# Reshaping a nanobody against a Paracoccaceae host attachment protein

The target is a host attachment protein from Paracoccaceae, or possibly one domain of it: MSGLFRGTWIVVACPDGAMILENAGCMRNPDLRLIDRMDAPDTPRPEGWATLPEVTDRSRLATTALAAQLVGRLAREAARGRAERLVLAAPTPLLDAIRARLDEELRARVVLALPKTLTRQPLGKIVTEVNAALGQAA

The starting binder is a nanobody of 117 residues: EVQLVESGGGLVQPGRSLTLSCAASGFTFRFSALGWYRQAPGKQRELVAAIFEERANYADSVKGRFTISRDNAKNSIYLQMNSLRPEDTALYYCAAIELGEIPRSYWGQGTQVTVSS

A model of the two together, with the target as the first chain:
């Protein structure tokens, strides 16, 4: 069944950061509210791995770190009985990094993975894009 | 109880080859950046080779002679060292950065490589 049901979580992400939103409204009158906002973390360089940039450029490290943070947060919320339906929207490299880290339970909760950057869009535009994509999946 | 255990070091003549292995456990290997470092007596530890996902990079001094590889099924990383030179003599360390929600780094204890006539 397709639709932006009450309680659906929408993760919009880009390399700079992410927002986790929940539809507190119903499918015909969505009301997205902010659950959390995350900034991309600093490049992980403990113990003087200062010369590692040749292997993992800053963008790849930031993408990997943000994906790990997002999935960790989603896993904790799923354990609390939340986030039963997930929409993910991110550029393809970040979307792939997030999906690679989902366990079976979280992966089963993803009803839409949209390779689009929606992080700077008004909430109404996010609703429109998600509904259009869910309608096409029906 | 993270472990990185190097093996394969030894004494070899110049021009010969050697393969180092590192067996890893206790962390999420497939989401880690992995590398080989070396430290010669009286010198600072230097990166020799590193691998993350499909990309590998090498220090200029070993490029074309050394090859890093990983086997995610065996939680192992390797360093194939060809055309060894006396200046490659060093203690070689396996290292990992686990890129989880809280990044952590791990080091092996090292394996000695000595290149001498």
């Amino acid at each position: 069944m397709s639709g932006l049901f009450r309680g659906t979580w929408i993760v919009v992400a880009c390399p700079d950061g992410a927002m986790i939103l929940e539809n507190a409204g119903c499918m015909r009158n969505p009301d997205l509210r902010l659950i959390d906002r995350m900034d991309a973390p600093d490049t992980p360089r403990p113990e003087g791995w200062a010369t590692l940039p040749e292997v993992t450029d800053r963008s790849r490290l930031a993408t990997t770190a943000l994906a790990a943070q997002l999935v960790g947060r989603l896993a904790r919320e799923a354990a609390r009985g939340r986030a039963e339906r997930l929409v993910l929207a991110a550029p393809t490299p970040l979307l792939d990094a997030i999906r690679a880290r989902l366990d079976e339970e979280l992966r089963a909760r993803v009803v839409l993975a949209l390779p689009k950057t929606l992080t700077r869009q008004p909430l109404g535009k996010i609703v429109t894009e998600v509904n259009a994509a869910l309608g096409q999946a029906a | 109880e993270v472990q990185l255990v190097e093996s394969g070091g030894g004494l070899v003549q110049p021009g010969r080859s050697l393969t180092l292995s590192c067996a890893a456990s206790g962390f999420t290997f497939r989401f880690s950046a992995l590398g080989w470092y070396r430290q010669a007596p009286g010198k600072q530890r230097e990166l020799v080779a590193a691998i993350f996902e499909e990309r590998a990079n090498y220090a200029d001094s070993v490029k074309g002679r050394f090859t890093i590889s990983r086997d995610n099924a065996k939680n192992s990383i390797y360093l194939q060292m060809n055309s060894l030179r006396p200046e490659d003599t060093a203690l070689y360390y396996c290292a990992a950065i686990e890129l989880g929600e809280i990044p952590r780094s791990y080091w092996g204890q090292g394996t000695q490589v000595t290149v001498s006539s």

The site spans the target's loop and helical residues from D42 to T56, a helical stretch from R60 to R76, and A100 and R101. It offers nonpolar side chains, including P44, W49 and L61, alongside several positively charged arginines.

All structures and changes in binding described here come from computation, and none has been measured. Residues are numbered sequentially along each chain, without an antibody numbering scheme, and CDR1 to CDR3 are the nanobody's binding loops. Every replacement is in the binder, and each mutant is built from and compared with the reference, the best design so far.

## 1. R30->S

Does R30->S make this binder stickier to the target?

No, it is predicted to be less sticky, so the starting design remains the reference. R30 in CDR1 only grazes target A100. Serine is shorter and uncharged, but the mutant cannot be placed reliably on the target, leaving the cause uncertain.

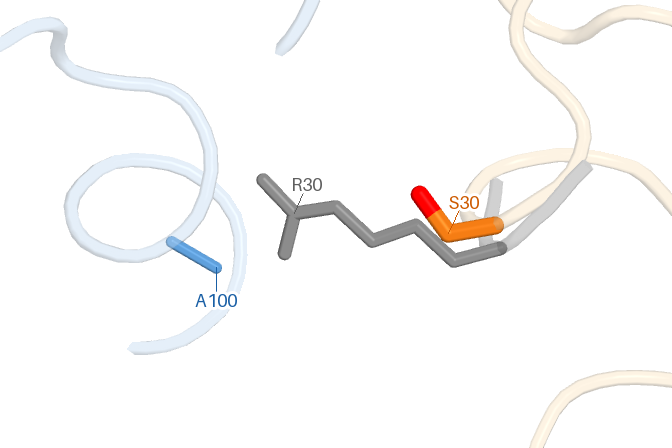
R30->S near target A100, with the old side chain gray, the new one orange and the target's residues blue. These views use one predicted model apiece and draw its polar contacts as dashes; only those that persist from model to model count as bonds in the text.

## 2. R55->M and A96->Y

Are R55->M and A96->Y together affinity-enhancing, affinity-reducing or neutral?

They are strongly affinity-reducing in the prediction, and both are dropped. R55 in CDR2 rests against target R60 despite their like charges, while A96 in CDR3 has no lasting target contact. Methionine would remove that repulsion and tyrosine might crowd the base of CDR3, but with no dependable model of this pair bound, neither idea can be checked.

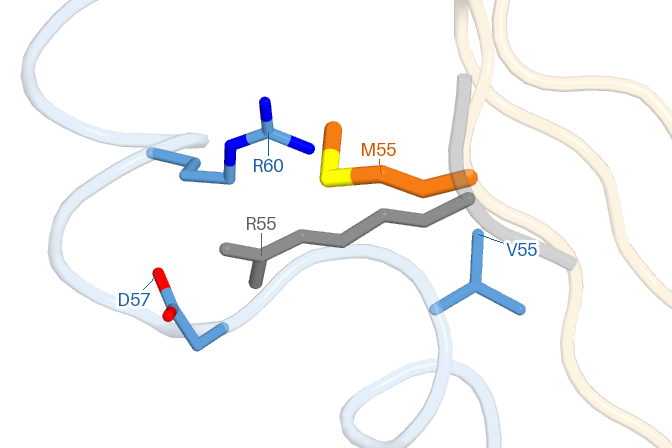
R55->M with target V55, D57 and R60, the mutant overlaid on the reference's pose.

## 3. T28->S and N57->G

How does the mutant with T28->S and N57->G bind compared with the reference?

It is predicted to bind more tightly and becomes the new reference. Position 28 in CDR1 makes no consistent contact either way. In CDR2, N57 lies against target E54 and V55, whereas glycine just brushes target L52 and V55.

Elsewhere, binder A33 now meets target W49, and binder R45 forms a salt bridge with target E47. Removing a side chain may let the nanobody settle differently, though neither replacement is tested alone.

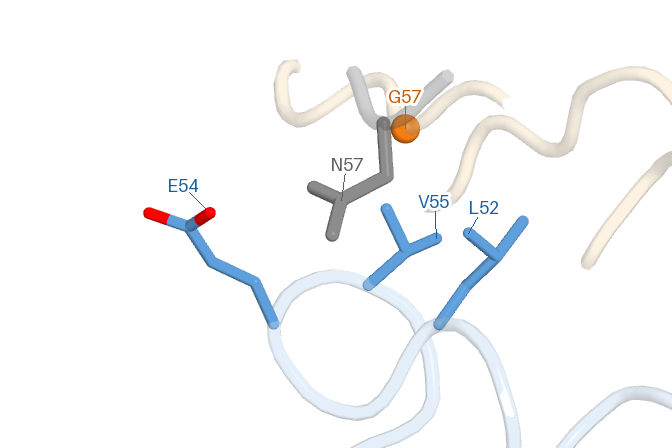
N57->G beside target L52, E54 and V55.

## 4. R30->D

Would R30->D help or hurt the interaction?

It is expected to hurt, and the reference keeps its arginine. Aspartate reverses the charge and loses the faint contact with target A100. Since serine also fares worse, arginine's reach or charge may matter, although so light a contact explains little.

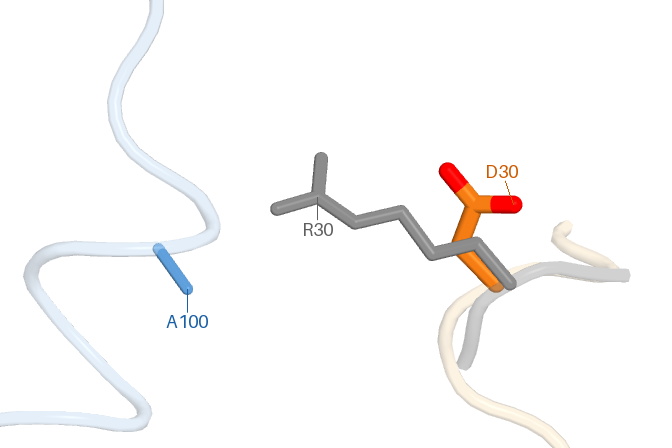
R30->D near target A100.

## 5. E53->D and L99->W

Is it true that E53->D with L99->W would impair recognition of the target?

True, predicted recognition is impaired, and neither is kept. Position 53 in CDR2 retains its salt bridge to target R60. In CDR3, L99 fits against target T43, L61 and T64, and its backbone hydrogen-bonds to target R101.

Tryptophan keeps target L61 and T64 and reaches P44 and A65, but gives up T43 and the hydrogen bond. Binder I97 also loses target P44 and W49, while binder F52 trades target R60 for W49. The large ring may be displacing its neighbours, but E53->D could contribute too.

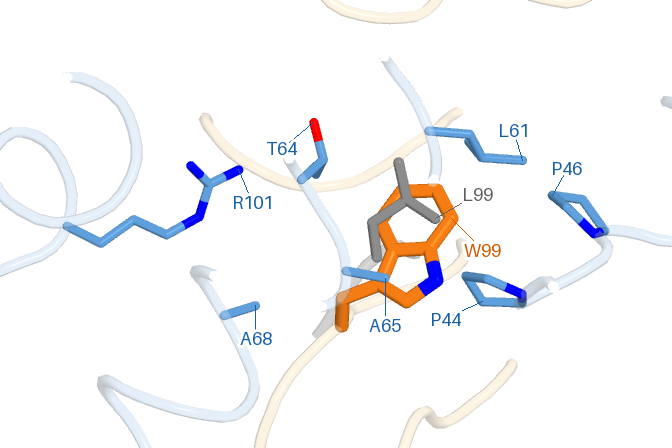
L99->W among target P44, L61, T64, A65 and R101.

## 6. S105->T

Does S105->T improve the binder's affinity?

Yes, computed affinity improves, and this mutant becomes the reference. S105 in CDR3 skims target P44, and threonine skims target P46 as well. Its extra methyl group plausibly suits these nonpolar rings. Meanwhile, binder E101 gains contact with target A68, and binder Y37 loses a hydrogen bond to target W49, so the effect may extend beyond this spot.

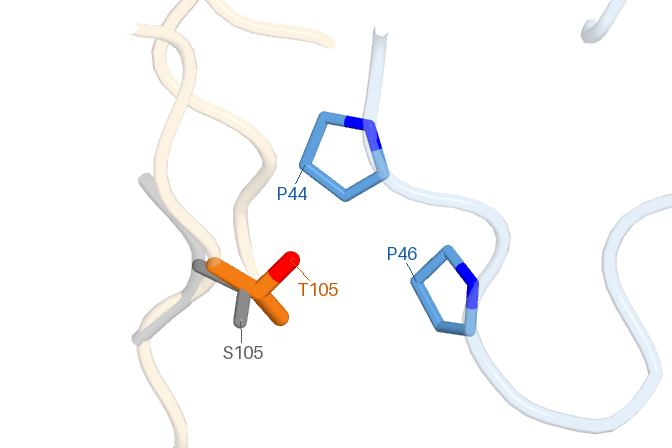
S105->T next to target P44 and P46.

## 7. R55->I and L99->Y

Do R55->I and L99->Y make the binder stickier?

No, it is modelled as far less sticky, and the reference stands. Isoleucine removes the like charge beside target R60 and lies against target E54, V55 and R60. Tyrosine retains target L61 and hydrogen-bonds to the backbone of target P44, but loses leucine's contacts with target T43, T64 and R101.

As in the tryptophan mutant, binder I97 parts from target P44 and W49, and new hydrogen bonds elsewhere do not compensate. The repetition suggests that large rings fit poorly at position 99, although the share due to R55->I is unknown.

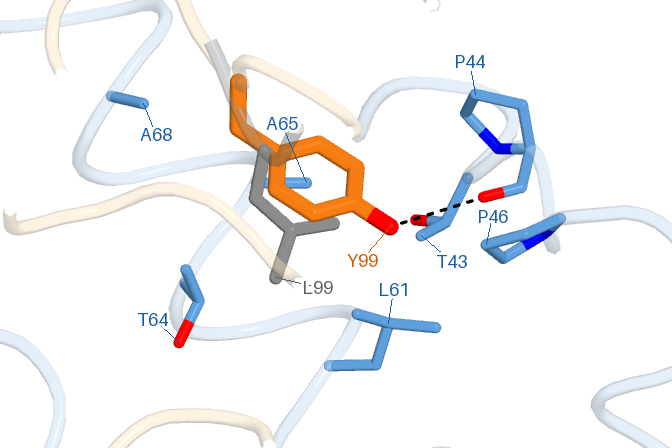
L99->Y among target T43, P44, L61 and T64.

## 8. F52->L and R55->S

Do F52->L and R55->S together enhance affinity, reduce it or leave it alone?

They sharply reduce predicted affinity and are discarded. In the reference, the ring of F52 in CDR2 spans target R60, L61 and T64, and binder R55 also leans on target R60. Two smaller side chains may cover this helix poorly, but the mutant's position is too uncertain to show it.

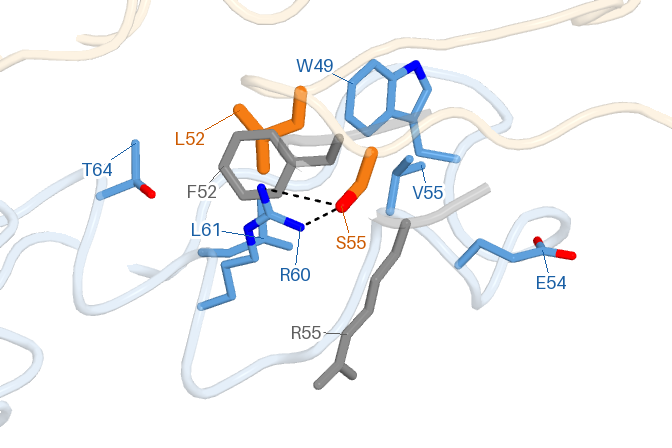
F52->L and R55->S with target W49, V55, R60, L61 and T64.

## 9. S28->T and E54->D

How does binding with S28->T and E54->D compare with the reference?

Predicted binding is about the same, so the reference is unchanged. Restoring threonine at position 28 adds no contact. Shortening binder E54 to aspartate breaks its salt bridge with target R60, which suggests that this bridge is dispensable, perhaps because binder E53 pairs with the same arginine.

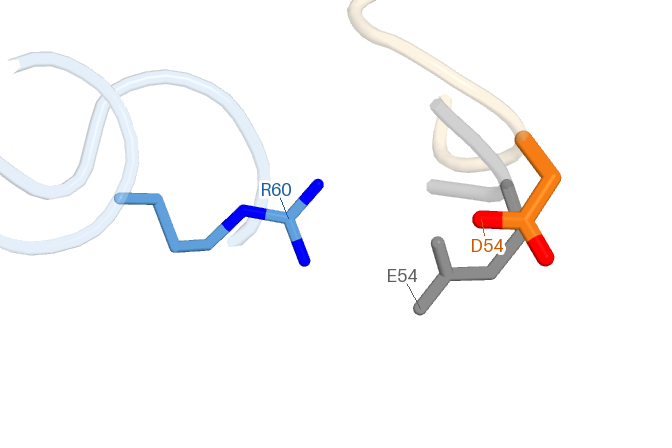
E54->D near target R60.

## 10. P103->V

Would P103->V help or hurt binding?

Neither, really, according to the prediction, and proline stays. P103 in CDR3 sits against target P41, T43 and P44, while valine only grazes target T43 and A65. Contacts shift both ways elsewhere: binder I97 loses target P44, for example, but binder Y37 regains its hydrogen bond to target W49. The gains and losses may cancel.

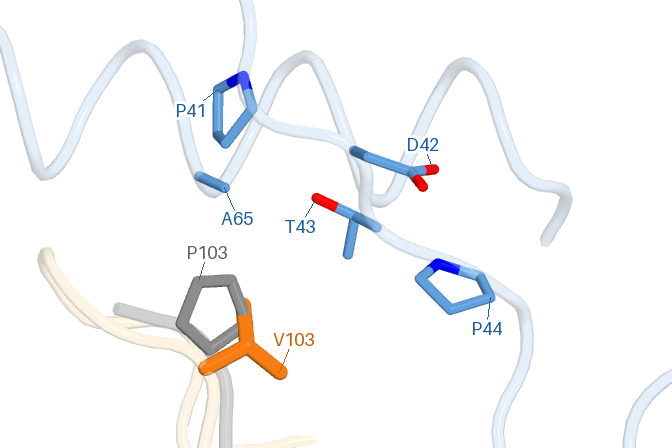
P103->V with target P41, T43, P44 and A65.

## 11. E101->Q

Is it true that E101->Q would impair recognition?

Yes, modelled recognition suffers greatly, and glutamate is retained. E101 in CDR3 lies along target A68 and Q69 and forms a salt bridge with target R76. Glutamine instead meets target G72 and hydrogen-bonds to target R76. The two side chains are nearly the same size, so the missing negative charge is the likeliest cause.

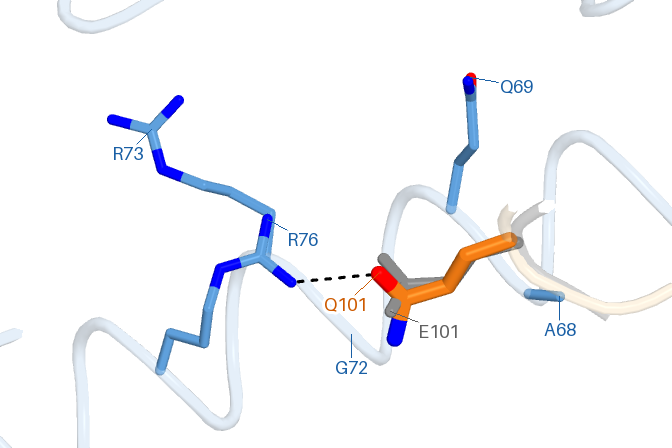
E101->Q beside target A68, Q69, G72 and R76.

## 12. R30->S and L34->I

Does affinity improve with R30->S and L34->I?

No, predicted affinity drops, and neither CDR1 replacement is carried forward. In this reference, binder R30 hydrogen-bonds to the backbone of target A100, a contact that serine loses. Position 34 has only a glancing contact with target W49 either way. Binder E101 also loses target A68, and binder W107 loses target P46. The result agrees with the earlier losses at position 30, without clearing L34->I.

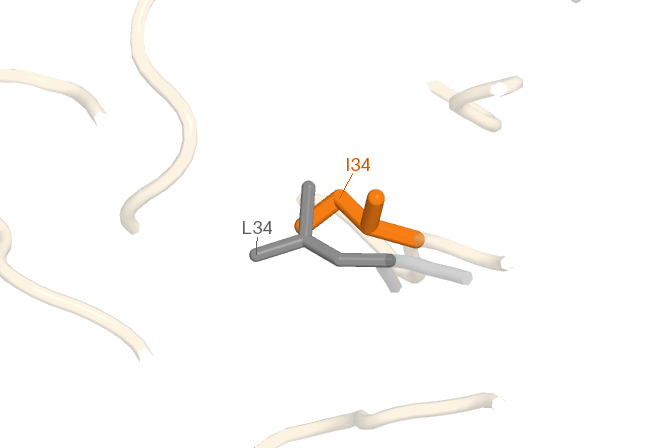
L34->I, with no target residue near enough to be drawn.

## 13. G100->E

Does G100->E make the binder stickier?

Yes, it is predicted to be stickier and takes over as the reference. G100 in CDR3 only brushes target A65, A68 and R101. Glutamate supplies a negative side chain that forms a salt bridge with target R101. This pairing probably explains the gain, even though the bridge between binder R45 and target E47 disappears.

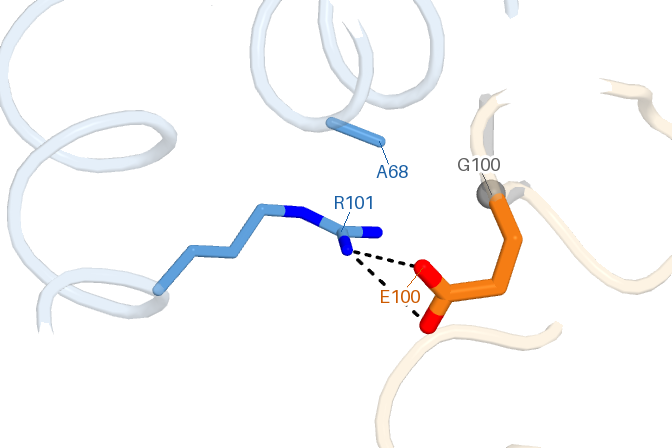
G100->E beside target A68 and R101.

## 14. F52->Q and E101->N

Is the combination of F52->Q and E101->N affinity-enhancing, affinity-reducing or neutral?

It is computed to be strongly affinity-reducing and is set aside. Polar glutamine only skims the target R60, L61 and T64 surface that phenylalanine covers. Asparagine loses glutamate's contacts with target A68, Q69 and R76, and binder L99 loses its hydrogen bond to target R101. Given the E101->Q result, the lost charge might suffice, so the cost of F52->Q remains unclear.

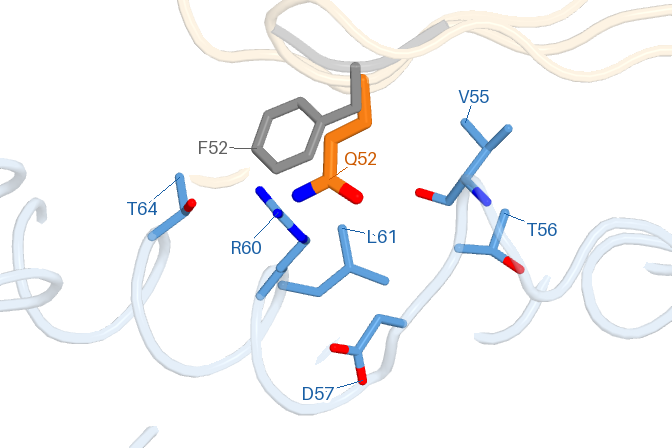
F52->Q with target V55, R60, L61 and T64.

## 15. G35->R

How does the G35->R mutant bind relative to the reference?

It is predicted to bind far more weakly, so glycine stays. G35 in CDR1 has no stable target contact. Arginine reaches target P46, and binder R45 regains its bridge to target E47, but binder A33, L47 and A50 all lose contact with target W49. The long side chain probably intrudes on the space that this tryptophan needs.

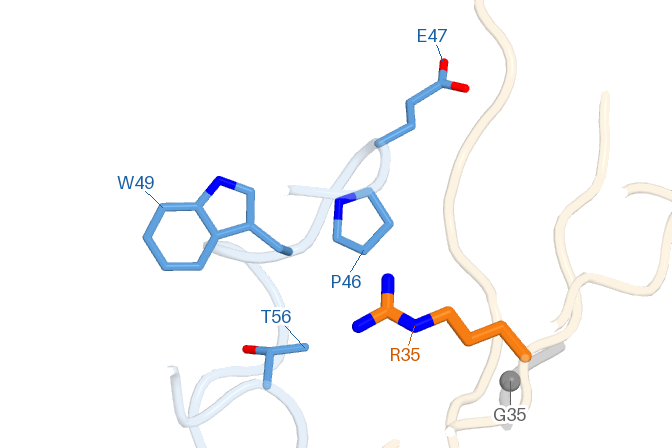
G35->R among target P46, E47, W49 and T56.

## The resulting design

The best design carries T28->S, N57->G, S105->T and G100->E, and is predicted to bind far better than the start, with a confidently modelled interface.

Its sequence is: EVQLVESGGGLVQPGRSLTLSCAASGFSFRFSALGWYRQAPGKQRELVAAIFEERAGYADSVKGRFTISRDNAKNSIYLQMNSLRPEDTALYYCAAIELEEIPRTYWGQGTQVTVSS

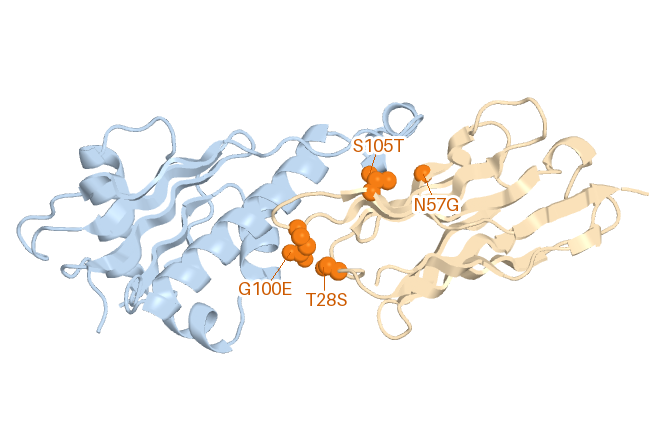
The final complex, with the target pale blue, the binder pale orange and the side chains that differ from the start as orange spheres.

## What does this target want from a binder?

The predictions favor acidic side chains facing the target's arginines. Single replacements support binder E101 opposite target R76 and binder E100 opposite target R101. Binder E53 pairs with target R60, while the bridge from binder E54 appears optional.

They also favor a snug nonpolar fit, with binder A33, L47, A50 and I97 around target W49, and binder F52 and L99 against target L61 and T64. Elsewhere on the binder, they prefer arginine at 30, threonine at 105 and, tentatively, glycine at 57.

The clearest things to avoid, on these predictions, are neutralising binder E101, putting a bulky side chain such as arginine at 35, and shortening R30. Large rings at 99 and replacements of F52 or R55 also accompany weaker predicted binding, but always alongside another replacement, so their individual costs are unknown.